Design review of a minibinder against a DUF29 protein

The target was a DUF29 domain-containing protein from Cyanophyceae. Its site paired a hydrophobic, largely helical surface with an acidic and polar stretch.

Target sequence: MQSLKKVNLKDLYNEDYLAWYEVTLEQIKRKNITDLDLDSLKEVLENLVRDIKRSGESYLKQIIIHLLLIEYWDSEKINHRHWAAEITNFRDELETDMTNNLRKHLEKERENIYKKSVKYVLIKTGLNKKIFPNQCPYTLVQLLDDNWFPHNIDLTKFYP

Starting binder, 81 residues: SLLDKIYELMELLFELLKELREAREERREVKKSGGEDSEEEAEELKEEIQELHEAIEETLEMLEDAWEEYREKKEKKEKKQ

Backbone model:
């Protein structure tokens, strides 16, 4: 009999993923339904889903930040190619873990993430707040489209 | 049985989650290495990760359906006195 029966799986997931995986799998293999109920299962799955959502929000924020830098920070055009490459990588990472649930979550959070992105860009650049739209000027489709960039960058000159 | 189906779905779910973690870690390592075939390997792993996400979502839906059926049958037995 394992002393792990009283382990809080939610806390363990946050502290030691490998231990969490091993404990949880062992409980399932023992087929002890009295140790599992719907609420306990939901807590385990919610922790996993939360980590995926946090990663997705971070990548979307990075995409928005770099699009704002390209579109509004004209004095730094020498960096626009670098930022476009960063966006391409962030889109690739986000697409790799994309699910219907993540897409719906990101659409719900898009405006909040935009507001945070503008705050970061203002601090980084010193630009005037008034030049930035009050609402996110980018749709989620545009944000996730590998081929889409603001009109002030021409990527065709960089393809062999 | 229904309970056996629930346990089988839970085991499948956790195996898929393990595979997802491993594939994501491998993809990061491949992209860091920059080897001659690293871009092709990263793309293959991306497809695998996307398939794992789809399988996980399908498994979760089946598990939720089985749990709902289990609760409904338990409630019906308790009402038949």
């Amino acid at each position: 009999m394992q002393s792990l029966k009283k382990v809080n799986l939610k806390d363990l997931y946050n502290e030691d993923y490998l231990a969490w995986y091993e404990v949880t799998l062992e409980q399932i293999k023992r087929k002890n339904i009295t140790d599992l109920d719907l609420d306990s299962l939901k807590e385990v799955l919610e922790n996993l889903v939360r980590d995926i959502k946090r990663s997705g929000e971070s990548y979307l924020k990075q995409i928005i930040i770099h699009l704002l830098l390209i579109e509004y920070w004209d004095s730094e055009k020498i960096n626009h190619r670098h930022w476009a490459a960063e966006i391409t990588n962030f889109r690739d990472e986000l697409e790799t873990d994309m699910t219907n649930n993540l897409r719906k979550h990101l659409e719900k959070e898009r405006e909040n993430i935009y507001k945070k992105s503008v705050k970061y860009v203002l601090i980084k650049t010193g630009l005037n707040k008034k030049i930035f739209p009050n609402q996110c000027p980018y749709t989620l489709v545009q944000l996730l489209d590998d081929n889409w960039f603001p009109h002030n960058i021409d990527l065709t000159k960089f393809y062999p | 049985s229904l309970l056996d189906k629930i346990y089988e779905l839970m085991e499948l779910l956790f195996e898929l989650l393990k595979e997802l973690r491993e594939a994501r870690e491998e993809r990061r390592e491949v992209k860091k290495s920059g080897g001659e075939d690293s871009e092709e390997e990263a793309e293959e792993l991306k497809e695998e990760i996307q398939e794992l996400h789809e399988a996980i979502e399908e498994t979760l839906e089946m598990l939720e359906d089985a749990w709902e059926e289990y609760r409904e049958k338990k409630e019906k037995k308790e009402k038949k006195q």

Binder Y7, M10, F14 and L17 on helix 1, with L60 and W67 on helix 2, covered the hydrophobic surface around target I28, L41 and L48. Basic and polar residues from both helices met target D92 to T99. All structures and effects on binding here are a computational model's best guesses, not measurements.

Each candidate was compared with the baseline, the best design so far. All mutations were in the binder.

1. R21W/I49F was predicted to diminish binding sharply. R21 had rested against target Y17, and I49 against target T96. The larger aromatic rings may not have fitted, but the model could not place this binder reliably, leaving its contacts unknown.

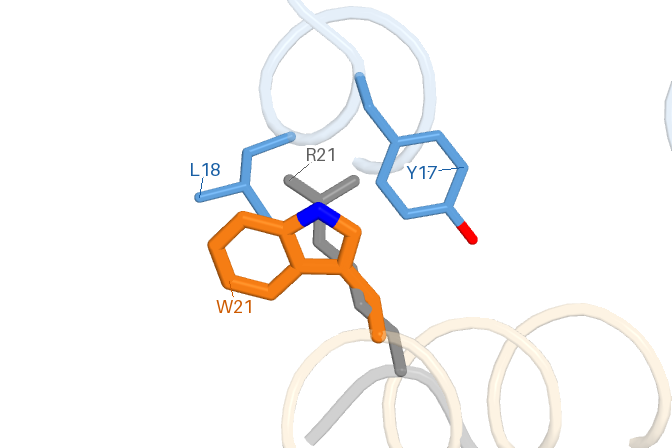
R21W beside target Y17 and L18, with the old side chain gray, the new one orange and target residues blue. In every panel, a dashed line is a polar contact in that particular model; a bond that most other predictions lack is treated as absent in the text.

2. F14P/I49T/H53N scored far below the baseline, with no dependable binding position. F14 had nestled among target W20, Y21, T24 and I28, while I49 and H53 met target T96 and D97, respectively. Proline removes the aromatic ring and disrupts helices, making it a plausible but unisolated cause.

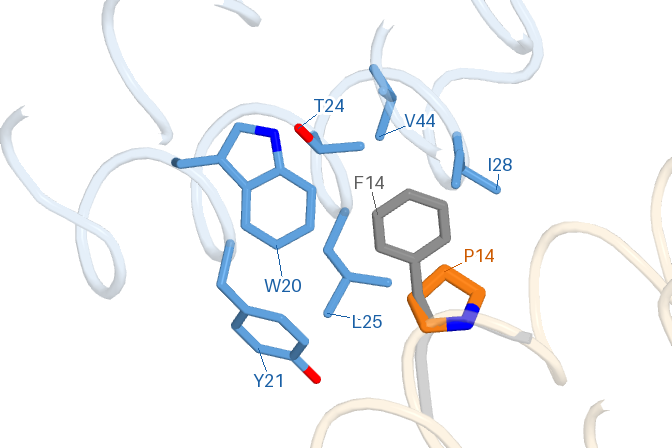
F14P laid onto the earlier pose, near target W20, Y21, T24 and I28.

3. With Y7F/E11Y/Q50D, the binder was much less likely to bind, by the model, and its placement was uncertain. Phenylalanine lacks the hydroxyl that probably linked Y7 to the backbone of target I33, and D50 put an acid where glutamine had bonded to target E95. E11 had only grazed the target.

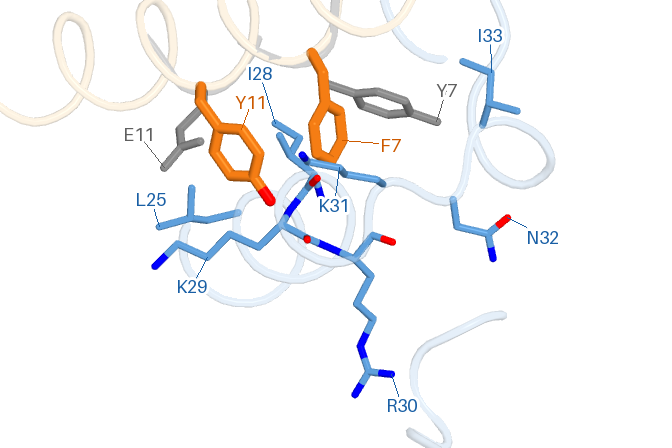
Y7F/E11Y laid onto the earlier pose, near target I28, K29, K31 and I33.

4. L17A/K46E was expected to reduce affinity greatly, and no reliable complex emerged. L17 had touched target L48, and K46 had formed salt bridges with target D92 and E95. Lost hydrophobic bulk and repulsion between acids could both have contributed.

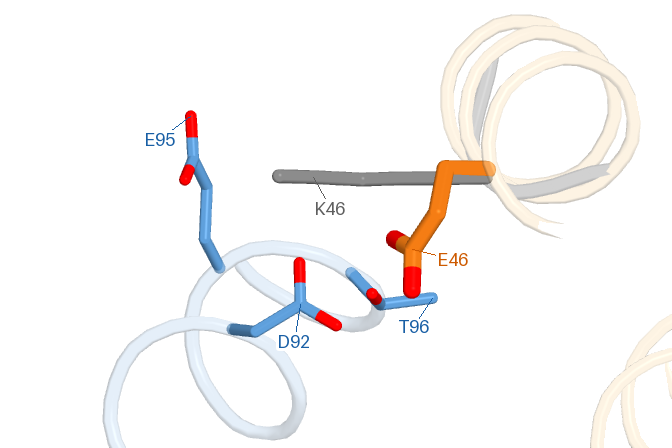
K46E laid onto the earlier pose, beside target D92, E95 and T96.

5. E54Q/E61D scored above the starting design and became the baseline. Neither position held a steady target contact before or after. Elsewhere, binder F14 reached target L41 and binder E57 eased away from target T99, but the contacts did not clearly explain the gain.

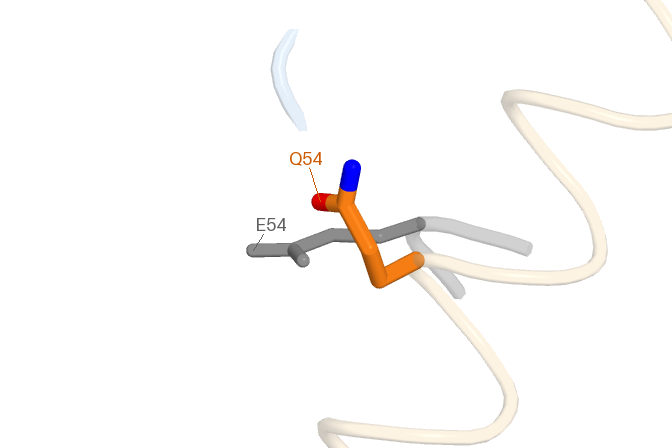
E54Q, with no target residue near enough to draw.

6. E15D/H53N/E57D was predicted to boost binding and was carried forward. E57 had only brushed the target, whereas the shorter D57 lay against target T99 and N101 and hydrogen-bonded to the latter's side chain and backbone. N53 traded histidine's bond to target D97 for one to the T96 backbone, and D15 lost a bond to target Y21. A closer polar fit along helix 2 may have outweighed that loss.

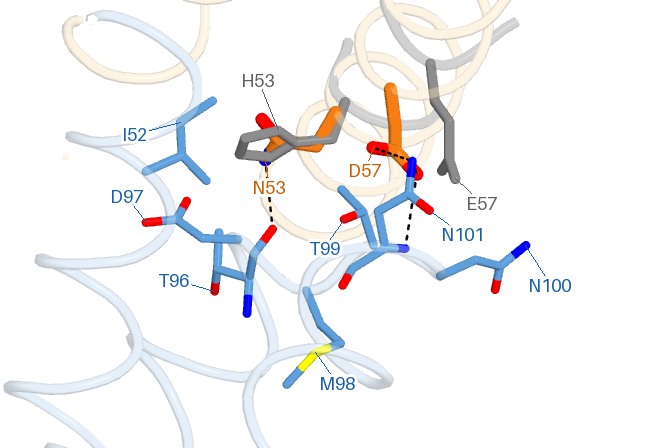
H53N/E57D beside target T96, D97, T99 and N101.

7. E40K/E51V/R71E was expected to enhance affinity, and all three mutations were kept. Unlike the arginine, which had no lasting partner, E71 formed a salt bridge with target K42. Positions 40 and 51 stayed out of contact, so this charge pair was the most direct explanation, though it was not tested alone.

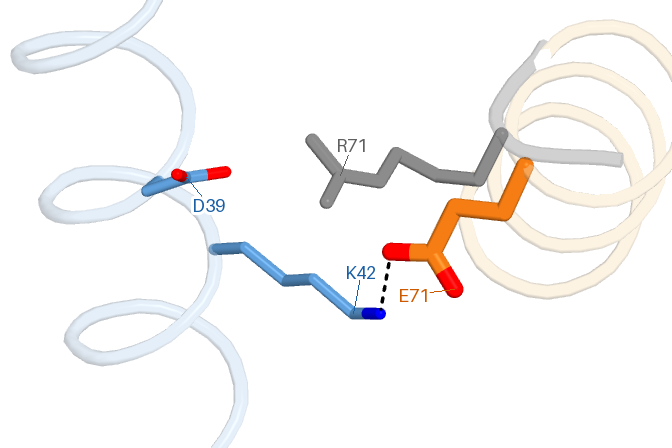
R71E beside target D39 and K42.

8. Y7Q/K46M/Q50R scored far below the baseline. M46 still lay against target E95 and T96 but, being uncharged, lost the salt bridges to D92 and E95. R50 replaced a backbone hydrogen bond with a salt bridge to target E95, and Q7 kept touching target I33 while shifting its hydrogen bond to the I28 backbone. These new links apparently could not offset the losses.

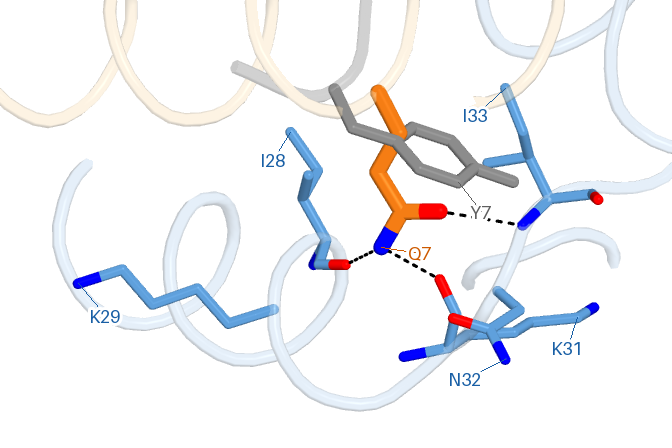
Y7Q near target I28, K31 and I33.

9. Y7V/E43K made the design more likely to bind, by the model, and set the new baseline. V7 gave up tyrosine's hydrogen bond and sat against target I28 and I33, suitable partners for a small hydrophobic side chain. Position 43 had no persistent contact either way, although lysine may have complemented the acidic stretch from a distance.

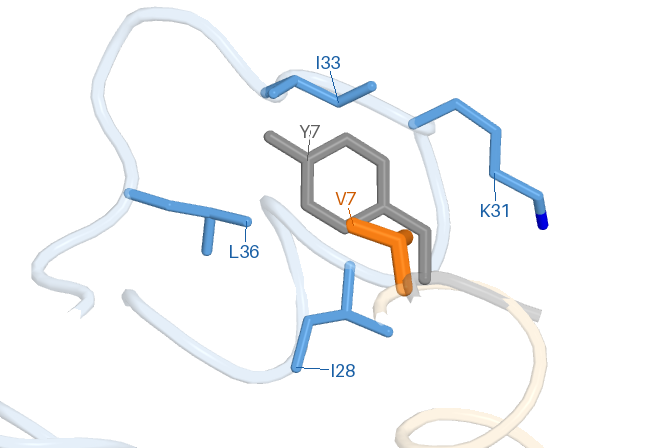
Y7V near target I28, K31, I33 and L36.

10. R27Q/D57S/L60F was predicted to diminish binding substantially. Q27 lost the salt bridge to target D92, and S57 kept only part of aspartate's hydrogen-bond network. F60 extended leucine's contacts to target L45 and I52, but binder L13 and L17 came away from target L48, suggesting that the ring crowded its neighbours.

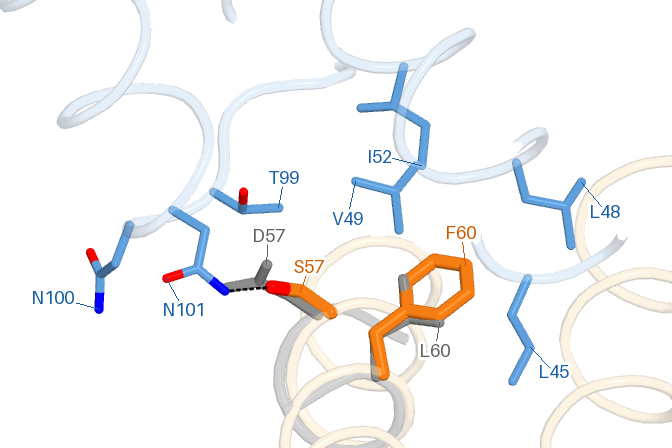
L60F/D57S with target L45, L48, I52, T99 and N101.

11. E8Q/N53Q/D57E scored below the baseline. Q53 still bonded to target D97 but lost the T96 backbone, while E57 retained aspartate's partners and added the backbone of target N100. Position 8 hardly engaged the target. The longer, more flexible side chains may have fitted less well despite the added bond.

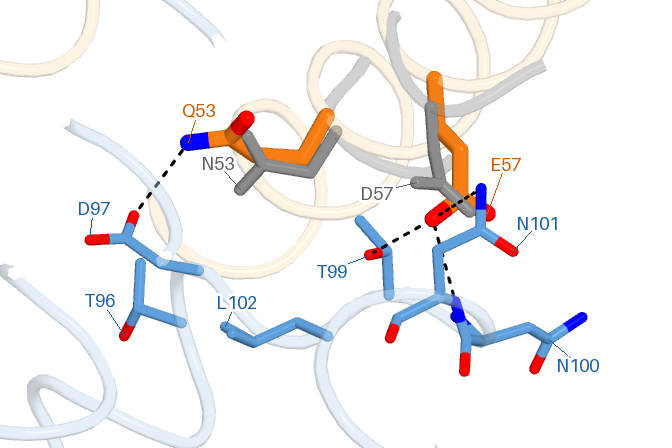
D57E/N53Q beside target T96, D97, T99, N100 and N101.

12. E8K/Q50N/N53H was expected to reduce affinity markedly. N50 gained a bond to the backbone of target M98 but stopped touching T96, and H53 lost asparagine's bond to that threonine's backbone. K8 made no stable contact. As in the previous candidate, a looser hold on target T96 was a possible cause.

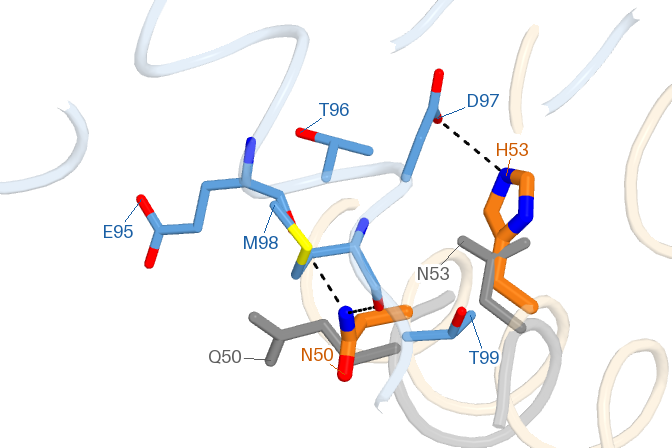
N53H/Q50N alongside target E95 through T99.

13. L13I/R27A scored about level with the baseline and was not adopted. I13 only skimmed target L48, where leucine had made firm contact, and A27 lost the salt bridge to target D92. That bridge therefore seemed dispensable, which pointed to D57S or L60F as the trouble in candidate 10.

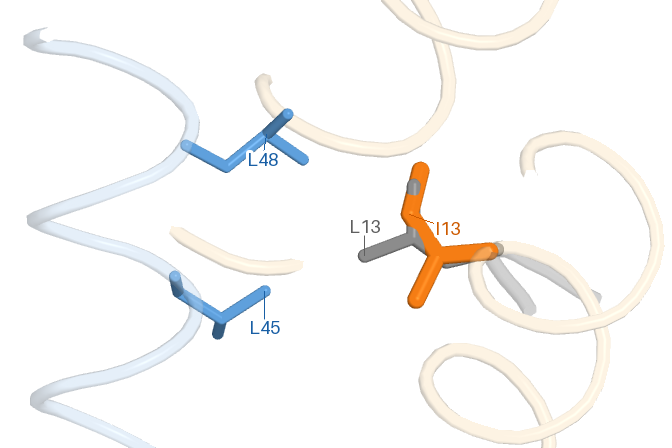
L13I near target L45 and L48.

14. R24H/K46R/D57P left the binder far less likely to bind, by the model, with no trustworthy placement. Mostly neutral histidine would poorly replace the R24 salt bridge to target D97. Proline could distort helix 2 and could not reproduce the D57 bonds to target T99 and N101. K46R preserved the charge, and its own effect was unknown.

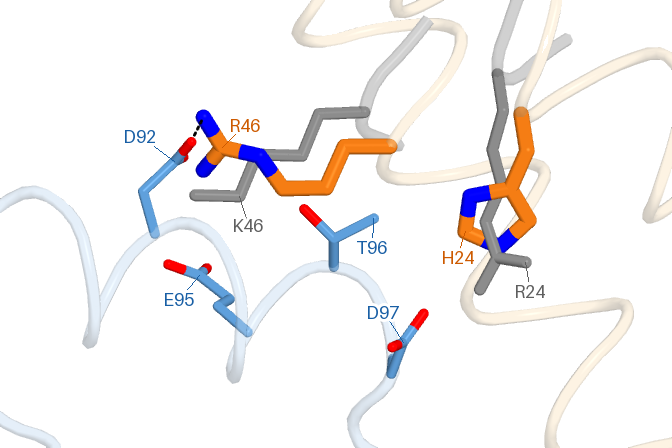
K46R/R24H beside target D92, E95, T96 and D97.

15. L17E/K46E/E71K was predicted to diminish binding severely, and the complex could not be modelled with confidence. Each mutation looked mismatched with the former partners: E17 with hydrophobic target L48, E46 with acidic target D92 and E95, and K71 with basic target K42.

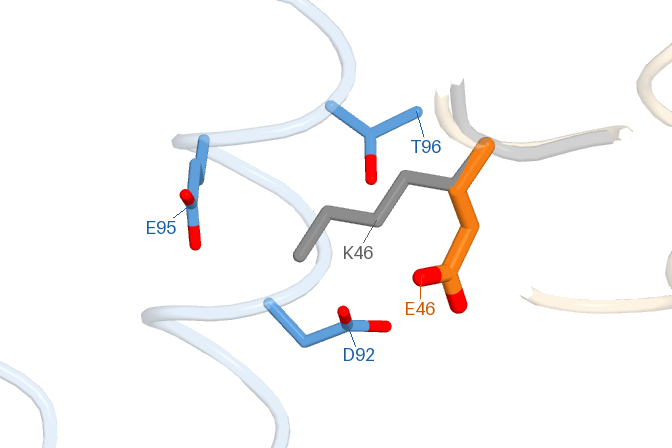
K46E overlaid on the earlier pose, near target D92, E95 and T96.

16. L3K/Q50E/D57G scored far below the baseline and yielded no convincing bound arrangement. L3 had leaned on target I33 and L38, a poor setting for a charge. E50 risked repelling target E95, while G57 removed the side chain that had engaged target T99 and N101 and may have loosened the helix.

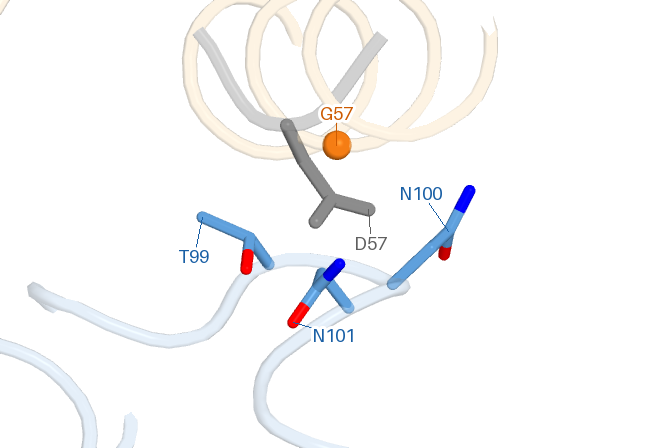
D57G beside target T99, N100 and N101.

17. F14Y/R24L/E71D was expected to reduce affinity steeply. Y14 hydrogen-bonded to target E22 but left I28 and L41, as though its hydroxyl had drawn the ring out of its hydrophobic seat. L24 lost the salt bridge to target D97. D71 kept the bridge to target K42, making the other mutations likelier causes.

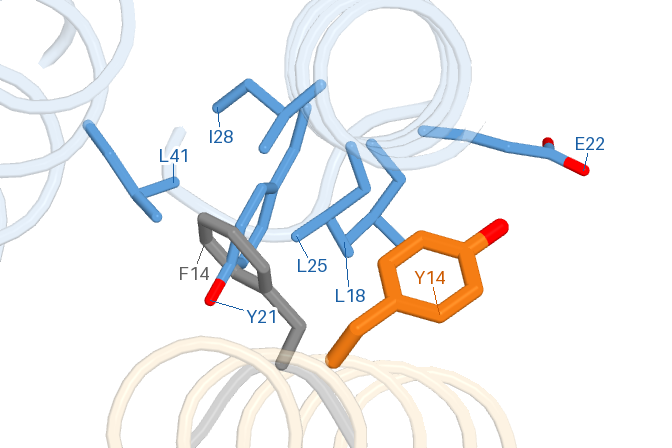
F14Y among target Y21, E22, L25, I28 and L41.

18. M10Y/Y70G left predicted binding about unchanged, and the baseline stayed. Y10 gave up methionine's contact with target L45 but still touched L41 and bonded to its backbone. G70 lost contact with target L38. Either both mutations were tolerated or their effects cancelled.

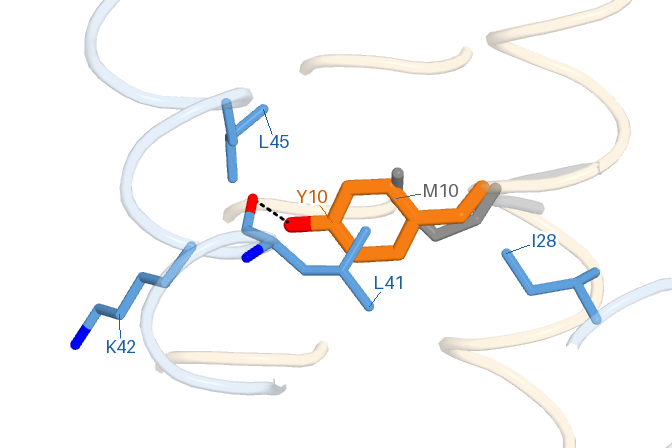
M10Y near target I28, L41, K42 and L45.

The best design was candidate 9, which carried Y7V/E15D/E40K/E43K/E51V/H53N/E54Q/E57D/E61D/R71E. It scored far above the start, with a confidently predicted interface.

Final sequence: SLLDKIVELMELLFDLLKELREAREERREVKKSGGEDSEKEAKELKEEIQVLNQAIDETLDMLEDAWEEYEEKKEKKEKKQ

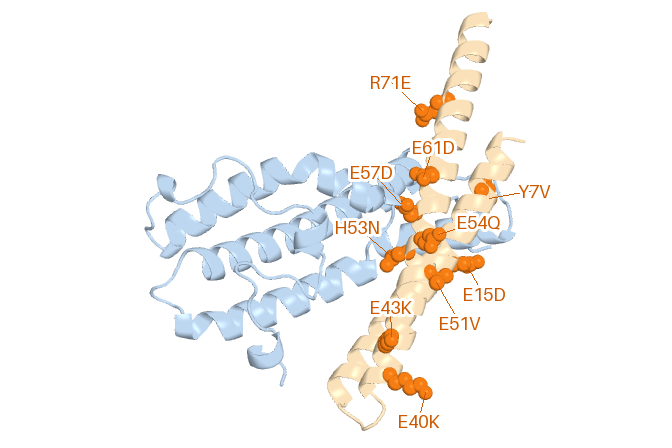
The final complex, with the target pale blue, the binder pale orange and side chains that differ from the start as orange spheres.

Against the hydrophobic surface, the predictions favored nonpolar side chains: binder L3 and V7 by target I33, F14 among target Y21, L25, I28 and L41, and L17 and L60 on target L48. Binder W67, never varied, covered target L38, L41 and L45. Beside it, an acid at binder position 71 complemented target K42.

Along the acidic stretch, they favored positive charge at binder R24 and K46, neutral Q50, and short hydrogen-bonding side chains, N53 and D57, against target T96 to N101. Binder positions 10, 13, 27 and 70 appeared more forgiving. Because mutations always came in groups, these preferences remained inferences. The predictions argued against proline in the interface helices, acids at binder positions 46 and 50, charges on the hydrophobic face, and bulky aromatics at positions 21, 49 and 60.